# Shaping a nanobody against a DUF2218 domain

A methionine at the very tip of the target chain offered a flexible, oily side chain at one edge of the binding site. Beyond it lay β-strands mixing hydrophobic residues with polar and charged ones. The target was a DUF2218 domain-containing protein from *Leucothrix*, possibly a single domain of it, and the binder was a 112-residue nanobody.

Target sequence: MKYLSNTQVSAEKSQRYINSLGKHFARKIPVDFEENEIIIRFEMGICTMSAAGEEMNFVCAANSSDDLEIVKDVIGSHIIKYGELKEVTVTWTDQT

Starting nanobody: EVQLVESGGGLVQAGGSLRLSCVASGITSNLNYVAWYRQPPGNERDWVATIISSLIYFADSVKGRFTVSRDNAKNTLYLQMNSLEPEDTATYYCWDFRRNIWGQGTLVTVSS

Computed backbone of the complex, before any changes:
């Protein structure tokens, strides 16, 4: 997958938040809960989630730029769904 | 300051093997978000591999011949290149795409 993007989002309960988000997606699509990372496997790409201190890191990857945008949109909309993050602007850094 | 340095390039015969290193300095975390690119002489930069945490993806042209390994104690990522072909001749770059840091490159020449 050569189309890449990442974002960093601050949250006080960073690990708890990404665990909850991972469990939400795991109801419908494959999610791998690894020791240091949670990996969401969409049909059109992937997103990895990790937490360090009060920082959450999201890395999206896909095989096309159109698919990358779909993954980014799904992840971004779910980040701001949670009450403490509703007013956060998710800014993606595209590396393609 | 964060820097990446590739090494291990050189001249090798077709069918041979080479191991490239990508060494990071000035960072405290593992090389978890890295891509390998190569630039053949006179051509554009081509994607080779993407490393995302535990996941590794290869371009079709190198799949089955190239592998990646990591030595976290040395902040080093390795690209093992086997069954090399003249078409693999290029300058190889590692790229930390989360920090947007490129190495300076290492030249690989595969002779027939």
């Amino acid at each position: 997958m050569k189309y890449l993007s990442n974002t960093q989002v601050s949250a006080e309960k960073s690990q708890r938040y990404i665990n909850s988000l991972g469990k939400h997606f795991a109801r419908k699509i494959p999610v791998d809960f690894e020791e240091n990372e949670i990996i969401i496997r969409f049909e059109m790409g992937i997103c990895t989630m990790s937490a360090a201190g009060e920082e959450m890191n999201f890395v999206c990857a896909a095989n096309s730029s159109d698919d990358l945008e779909i993954v980014k949109d799904v992840i971004g909309s779910h980040i701001i769904k949670y009450g403490e993050l509703k007013e956060v602007t998710v800014t993606w850094t595209d590396q393609t | 300051e964060v820097q990446l340095v590739e090494s291990g390039g050189g001249l090798v015969q077709a069918g041979g093997s080479l191991r490239l290193s990508c060494v990071a300095s000035g960072i405290t975390s593992n090389l978890n978000y890295v891509a390998w690119y190569r630039q053949p002489p006179g051509n554009e930069r081509d994607w080779v591999a993407t490393i995302i945490s535990s996941l590794i993806y290869f371009a079709d042209s190198v799949k089955g011949r190239f592998t990646v390994s990591r030595d976290n104690a040395k902040n080093t990522l390795y690209l093992q290149m086997n069954s090399l072909e003249p078409e693999d001749t290029a300058t190889y770059y590692c790229w930390d795409f989360r920090r947007n840091i490129w190495g300076q490159g290492t030249l690989v020449t595969v002779s027939s």

Nothing here was measured: all structures and binding outcomes are computed predictions. Residues are numbered sequentially along each chain, without an antibody numbering scheme. Each trial made one or more swaps in the best design so far, called the incumbent, and was compared with it.

## Trial 1: L55->V

The binder's L55, in CDR2, packed against the target's I46. With L55->V applied, predicted binding fell steeply, and the starting design remained the incumbent.

The variant could not be placed on the target with confidence, so its contacts were unknown. Valine is shorter than leucine and branches closer to the backbone, and it may have failed to reach the hydrophobic surface.

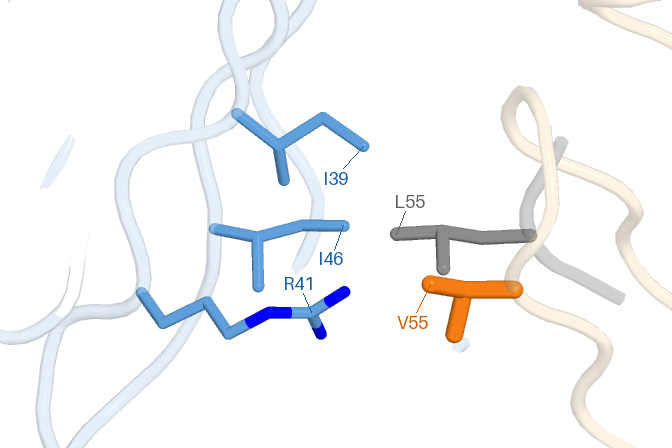
L55->V near the target's I39, R41 and I46, with the old side chain gray, the new one orange and target residues blue. The close-ups each come from a single predicted structure, whose polar contacts are dashed; some don't hold up in repeat predictions, and the text doesn't count them.

## Trial 2: Y57->F

Y57, also in CDR2, rested on the target's M1. Modelling Y57->F suggested better binding, and the variant became the incumbent.

F57 kept M1 and also packed against the target's I46. The swap removed only a hydroxyl, for which no hydrogen bond to the target had been seen. A purely nonpolar ring probably sat more comfortably between methionine and isoleucine.

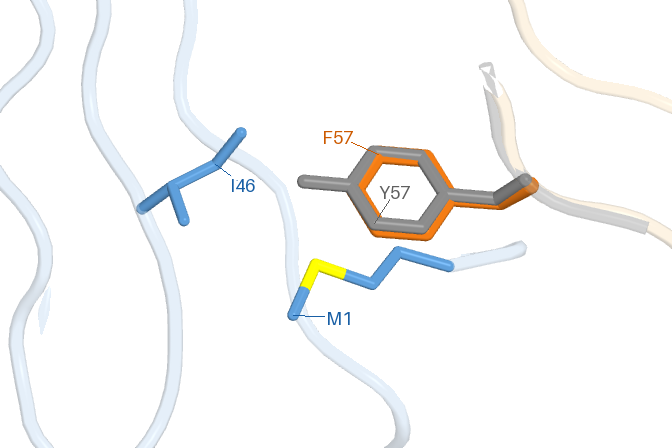
Y57->F beside the target's M1 and I46.

## Trial 3: N32->K/R98->V

N32 in CDR1 grazed the target's E37, while R98 in CDR3 lay against the target's N57. The N32->K/R98->V variant was predicted to bind much more strongly, and both swaps were carried forward.

K32 brushed the target's N36 and E37, and V98 packed on its N6. The binder's Y33 lost a hydrogen bond to the target's T48, and the binder's S53 stopped packing on E37. A positive charge near glutamate may have helped, as may a compact side chain in place of a long, flexible arginine. Because the swaps came together, neither could be credited alone.

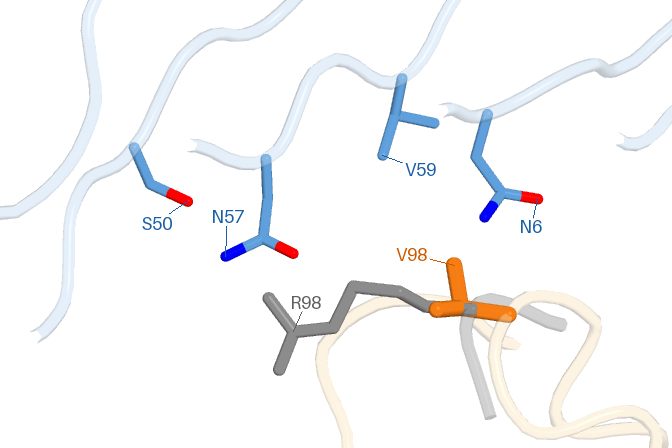
R98->V, one of the two swaps, near the target's N6, S50, N57 and V59.

## Trial 4: T50->L/F97->W

T50 in CDR2 hydrogen-bonded to the backbone of the target's M1 and packed on its L4. F97 in CDR3 covered the target's L4 and V59 and made a backbone hydrogen bond to its Q95. When T50->L/F97->W was applied, computed binding dropped sharply, and the incumbent stayed.

L50 packed on M1 and L4 but had no hydroxyl to supply the hydrogen bond, while W97 kept the phenylalanine's contacts. The binder's Y33 regained its bond to the target's T48, and the binder's I52 lost contact with that residue. The missing bond at M1 or crowding by the larger side chains could have been responsible.

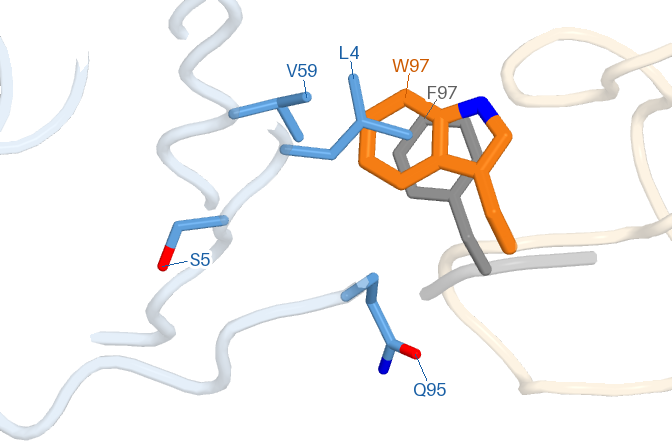
F97->W, one of the two swaps, near the target's L4, S5, V59 and Q95.

## Trial 5: N30->A

The binder's N30, in CDR1, had no lasting contact with the target. Calculations on N30->A suggested essentially unchanged binding, so the swap was not kept.

Alanine made no steady contact either. The asparagine's amide apparently contributed little to the interface.

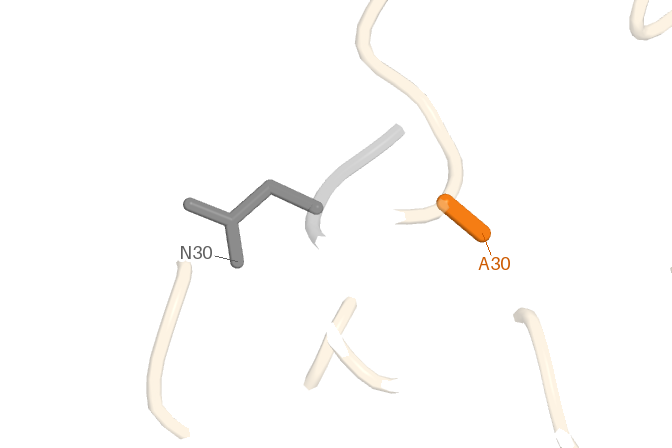
N30->A, with no target residue close enough to draw.

## Trial 6: S29->G

S29, the neighboring CDR1 residue, also stood clear of the target. The S29->G variant was expected to bind about as strongly as the incumbent, which stayed.

G29 remained out of contact, although the binder's I52 picked up packing on the target's V59. Neither that contact nor glycine's extra backbone freedom brought an evident benefit.

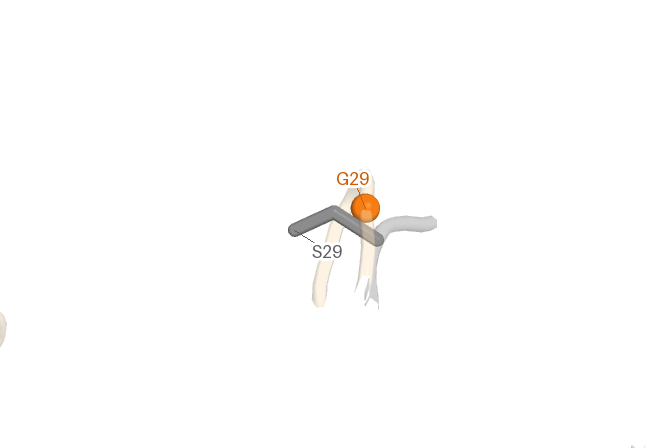
S29->G, with no target residue nearby to show.

## Trial 7: W95->L

The binder's W95, at the base of CDR3, packed on the target's Q95. With W95->L applied, predicted binding rose, and this variant became the incumbent.

L95 still touched Q95, but other contacts shifted. The backbone hydrogen bond of the binder's F97 moved from the target's Q95 to its N6. The binder's Y33 gained a hydrogen bond to the target's S50, and the binder's I52 packed on the target's V59. Removing the bulky ring may have let the nanobody settle more closely onto the strands.

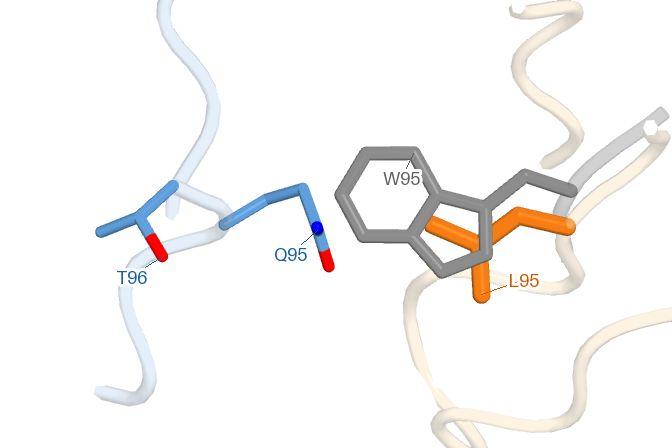
W95->L beside the target's Q95 and T96.

## Trial 8: S29->G

The binder's S29 still had no steady partner in the new incumbent. Modelling S29->G on this background again suggested similar binding, and serine was retained.

Glycine found no contact of its own, consistent with a position outside the interface.

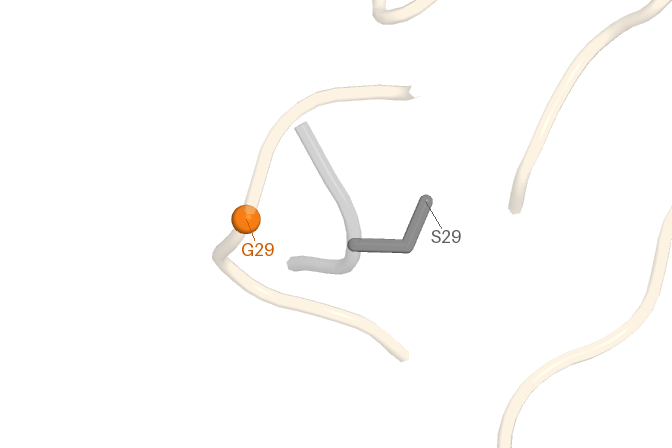
S29->G, with no target residue within drawing range.

## Trial 9: S53->I/F97->K

S53 in CDR2 hydrogen-bonded to and packed against the target's E37. The binder's F97 lay on the target's L4 and V59, with its backbone bonded to N6. The S53->I/F97->K variant was predicted to bind far less strongly and was discarded.

No reliable bound arrangement emerged. Isoleucine removed a hydrogen-bond donor beside a carboxylate, and lysine brought a charge to a hydrophobic patch. Either mismatch, or both, could have caused the loss.

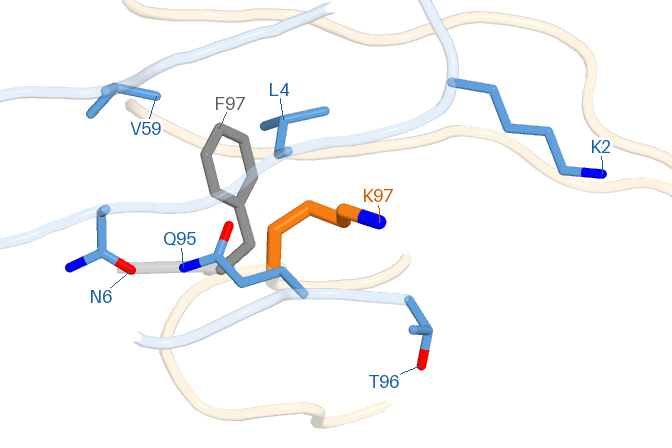
F97->K, one of the two swaps, near the target's K2, L4, N6, V59, Q95 and T96.

## Trial 10: V34->I

The binder's V34, in CDR1, made no persistent contact with the target. When V34->I was applied, computed binding stayed about level, and the incumbent held.

I34 did not engage the target either. The extra carbon seemed to be tolerated without adding anything.

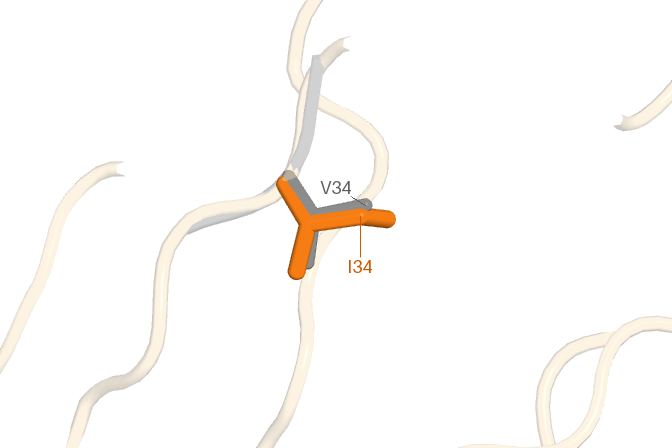
V34->I, with no target residue close enough to appear.

## Trial 11: V98->I

The binder's V98 packed against the target's N6. Calculations on V98->I suggested poorer binding, so valine stayed.

I98 touched the same residue, and the contacts alone did not explain the decline. One possibility was that the space beside N6 had little room for another carbon.

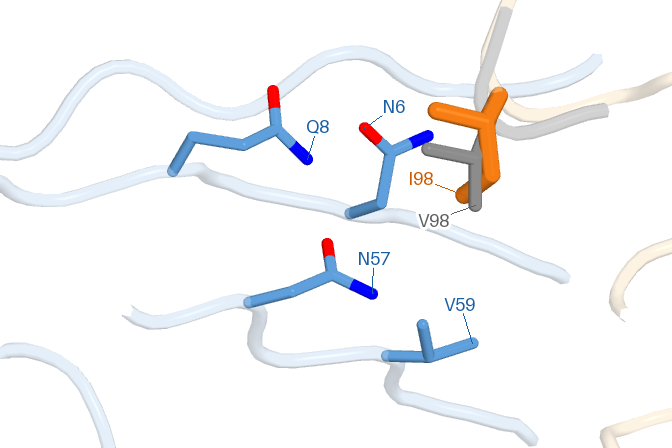
V98->I near the target's N6, Q8, N57 and V59.

## Trial 12: N30->A

The binder's N30 remained away from the target. The N30->A variant of the current incumbent was expected to bind about equally well and was not adopted.

As in trial 5, alanine formed no steady contact, so the change at binder position 95 had apparently given this residue no new role.

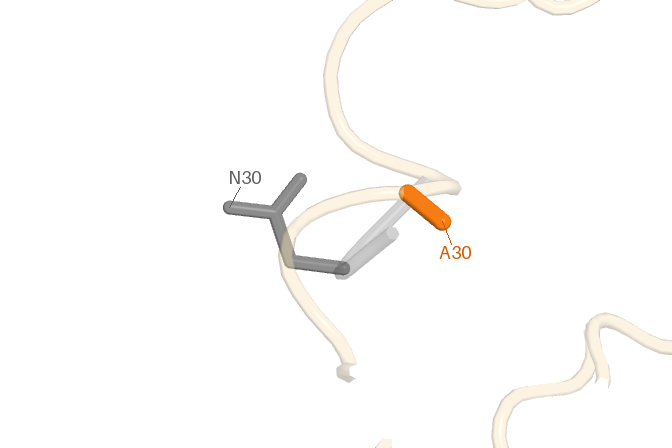
N30->A, with no target residue near enough to show.

## Trial 13: L95->F

The binder's L95 rested against the target's Q95. With L95->F applied, predicted binding went down, and leucine was kept.

F95 preserved that contact, so no lost partner accounted for the result. Leucine had now outperformed both tryptophan and phenylalanine, suggesting that a broad, rigid ring fitted this position less well.

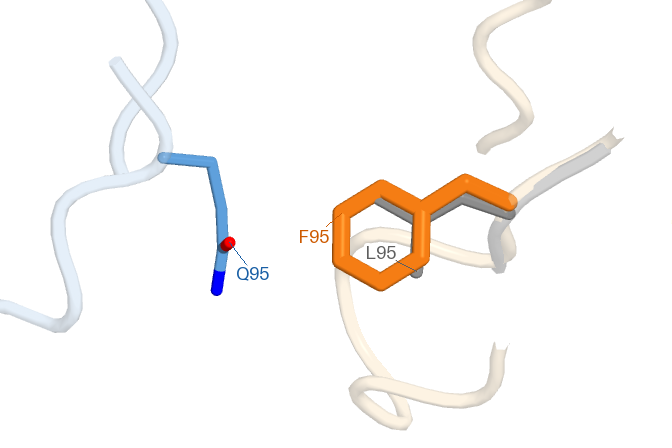
L95->F beside the target's Q95.

## Trial 14: Y33->S

Y33 in CDR1 hydrogen-bonded to the target's E37 and S50 and packed on its E37 and V59. Modelling Y33->S suggested weaker binding, and the incumbent stood.

S33 only grazed V59, and both hydrogen bonds were gone. Serine also has a hydroxyl, but tyrosine's ring was probably needed to carry that group to its partners while providing a packing surface.

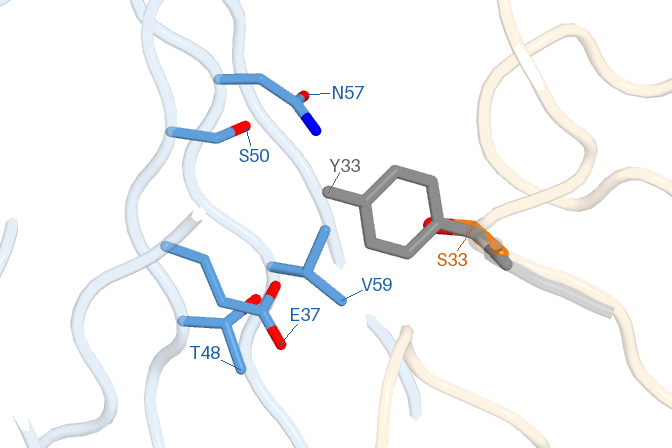
Y33->S near the target's E37, T48, S50, N57 and V59.

## Trial 15: F97->L

The binder's F97 covered the target's L4 and V59 and bonded through its backbone to N6. The F97->L variant was predicted to bind less strongly and was set aside.

L97 still reached L4 and V59, but the backbone bond to N6 passed to the binder's V98. The binder's Y33 and L55 gained packing on the target's T48 and R41, respectively. Meanwhile, the binder's Y33 and S54 lost their hydrogen bonds to the target's S50 and E34, and the binder's I52 left V59. The phenyl ring may have helped hold the wider interface in position.

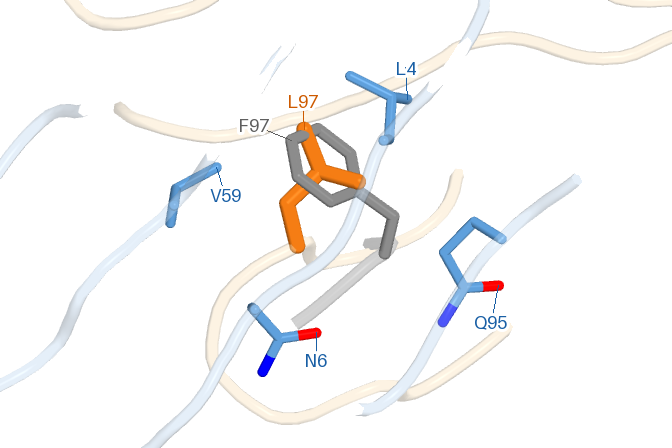
F97->L near the target's L4, N6, V59 and Q95.

## Trial 16: V98->L

The binder's V98 sat against the target's N6. When V98->L was applied, computed binding fell sharply, leaving the incumbent in place.

L98 still packed on N6, while the binder's Y33 lost its packing on the target's E37. These small changes hardly explained so large a drop. Taken with trial 11, the result suggested a tight space that suited valine and accommodated leucine's more distant branch especially poorly.

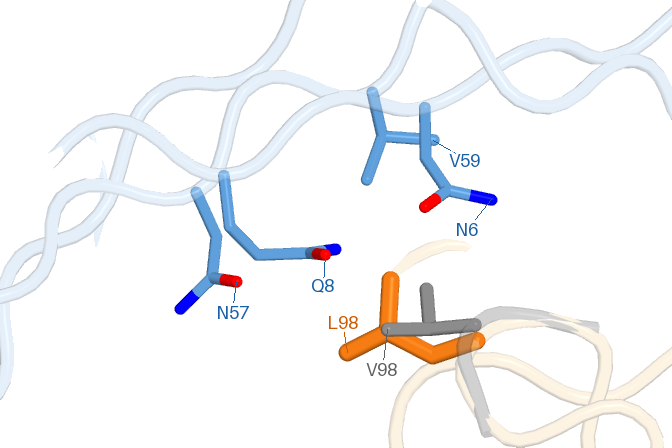
V98->L near the target's N6, Q8, N57 and V59.

## Trial 17: L55->F

In the incumbent, the binder's L55 packed on the target's I39. Calculations on L55->F suggested poorer binding, and leucine remained.

F55 touched both I39 and the target's R41. The binder's Y33 exchanged its hydrogen bond to the target's S50 for one to T48 and stopped packing on E37. The binder's I52 moved from T48 to the target's I46. The ring may have displaced its neighbors, and since valine had also fared badly, the position seemed to favor leucine's intermediate size.

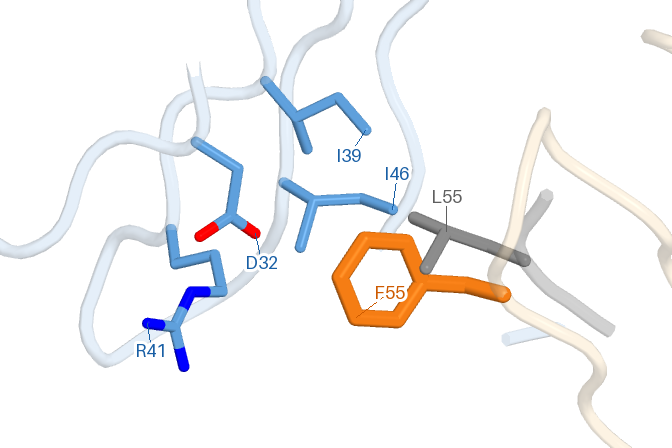
L55->F near the target's D32, I39, R41 and I46.

## Trial 18: N30->A/V34->I

Neither N30 nor V34 of the binder touched the target consistently. The N30->A/V34->I variant was expected to bind about as strongly as the incumbent, and neither swap was kept.

Both new residues stayed out of contact, although the binder's Y33 lost packing on the target's E37. Two individually neutral swaps remained neutral together.

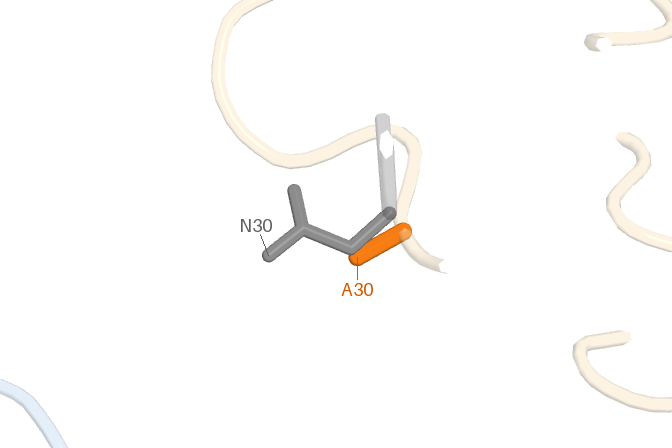
N30->A, one of the two swaps, with no target residue close enough to draw.

## The resulting design

The best design overall came from trial 7 and carried N32->K/Y57->F/W95->L/R98->V. It was predicted to bind far better than the starting nanobody, and its interface was modelled with confidence.

Final nanobody: EVQLVESGGGLVQAGGSLRLSCVASGITSNLKYVAWYRQPPGNERDWVATIISSLIFFADSVKGRFTVSRDNAKNTLYLQMNSLEPEDTATYYCLDFVRNIWGQGTLVTVSS

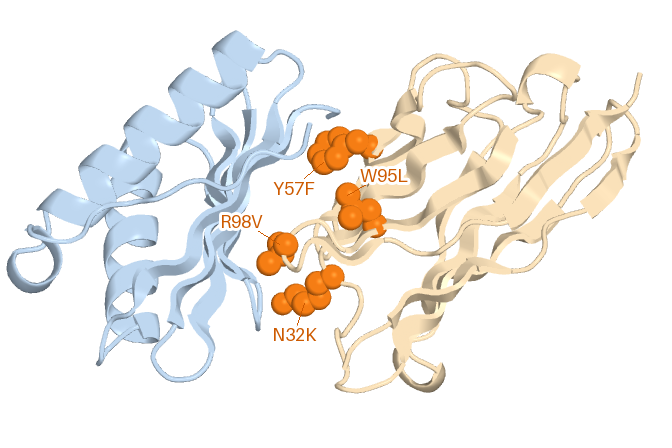
The whole final complex, with the target pale blue, the binder pale orange and the side chains that differ from the start as orange spheres.

## What the target wants from a binder

The predictions favored polar partners around the target's acidic residues. In the final model, the target's E37 formed a salt bridge with the binder's K32 and hydrogen bonds with the binder's Y33 and S53, while the target's E34 bonded to the binder's S54. Binder position 33 called for tyrosine's reach, which extended to the target's S50 and V59. The separate contributions of K32 and S53 were never isolated.

On hydrophobic surfaces, the predictions favored nonpolar side chains of well-matched size. These were the binder's F57 against the target's M1 and I46, L55 against I39, and F97 against L4 and V59. The binder's I52 covered the target's T48 and V59. At the tip of the target chain, the binder's W47 packed on M1 and K2, and its T50 bonded to the M1 backbone.

Flanking F97, the preferred binder residues were modest and aliphatic: leucine at 95 against the target's Q95, and valine at 98 against its N6. The predictions argued against aromatic rings at binder positions 55 and 95, enlarging V98, and shrinking Y33, L55 or F97. The pairs T50->L/F97->W and S53->I/F97->K were also strongly disfavored, while the swaps tried at 29, 30 and 34, away from the target, offered no predicted gain.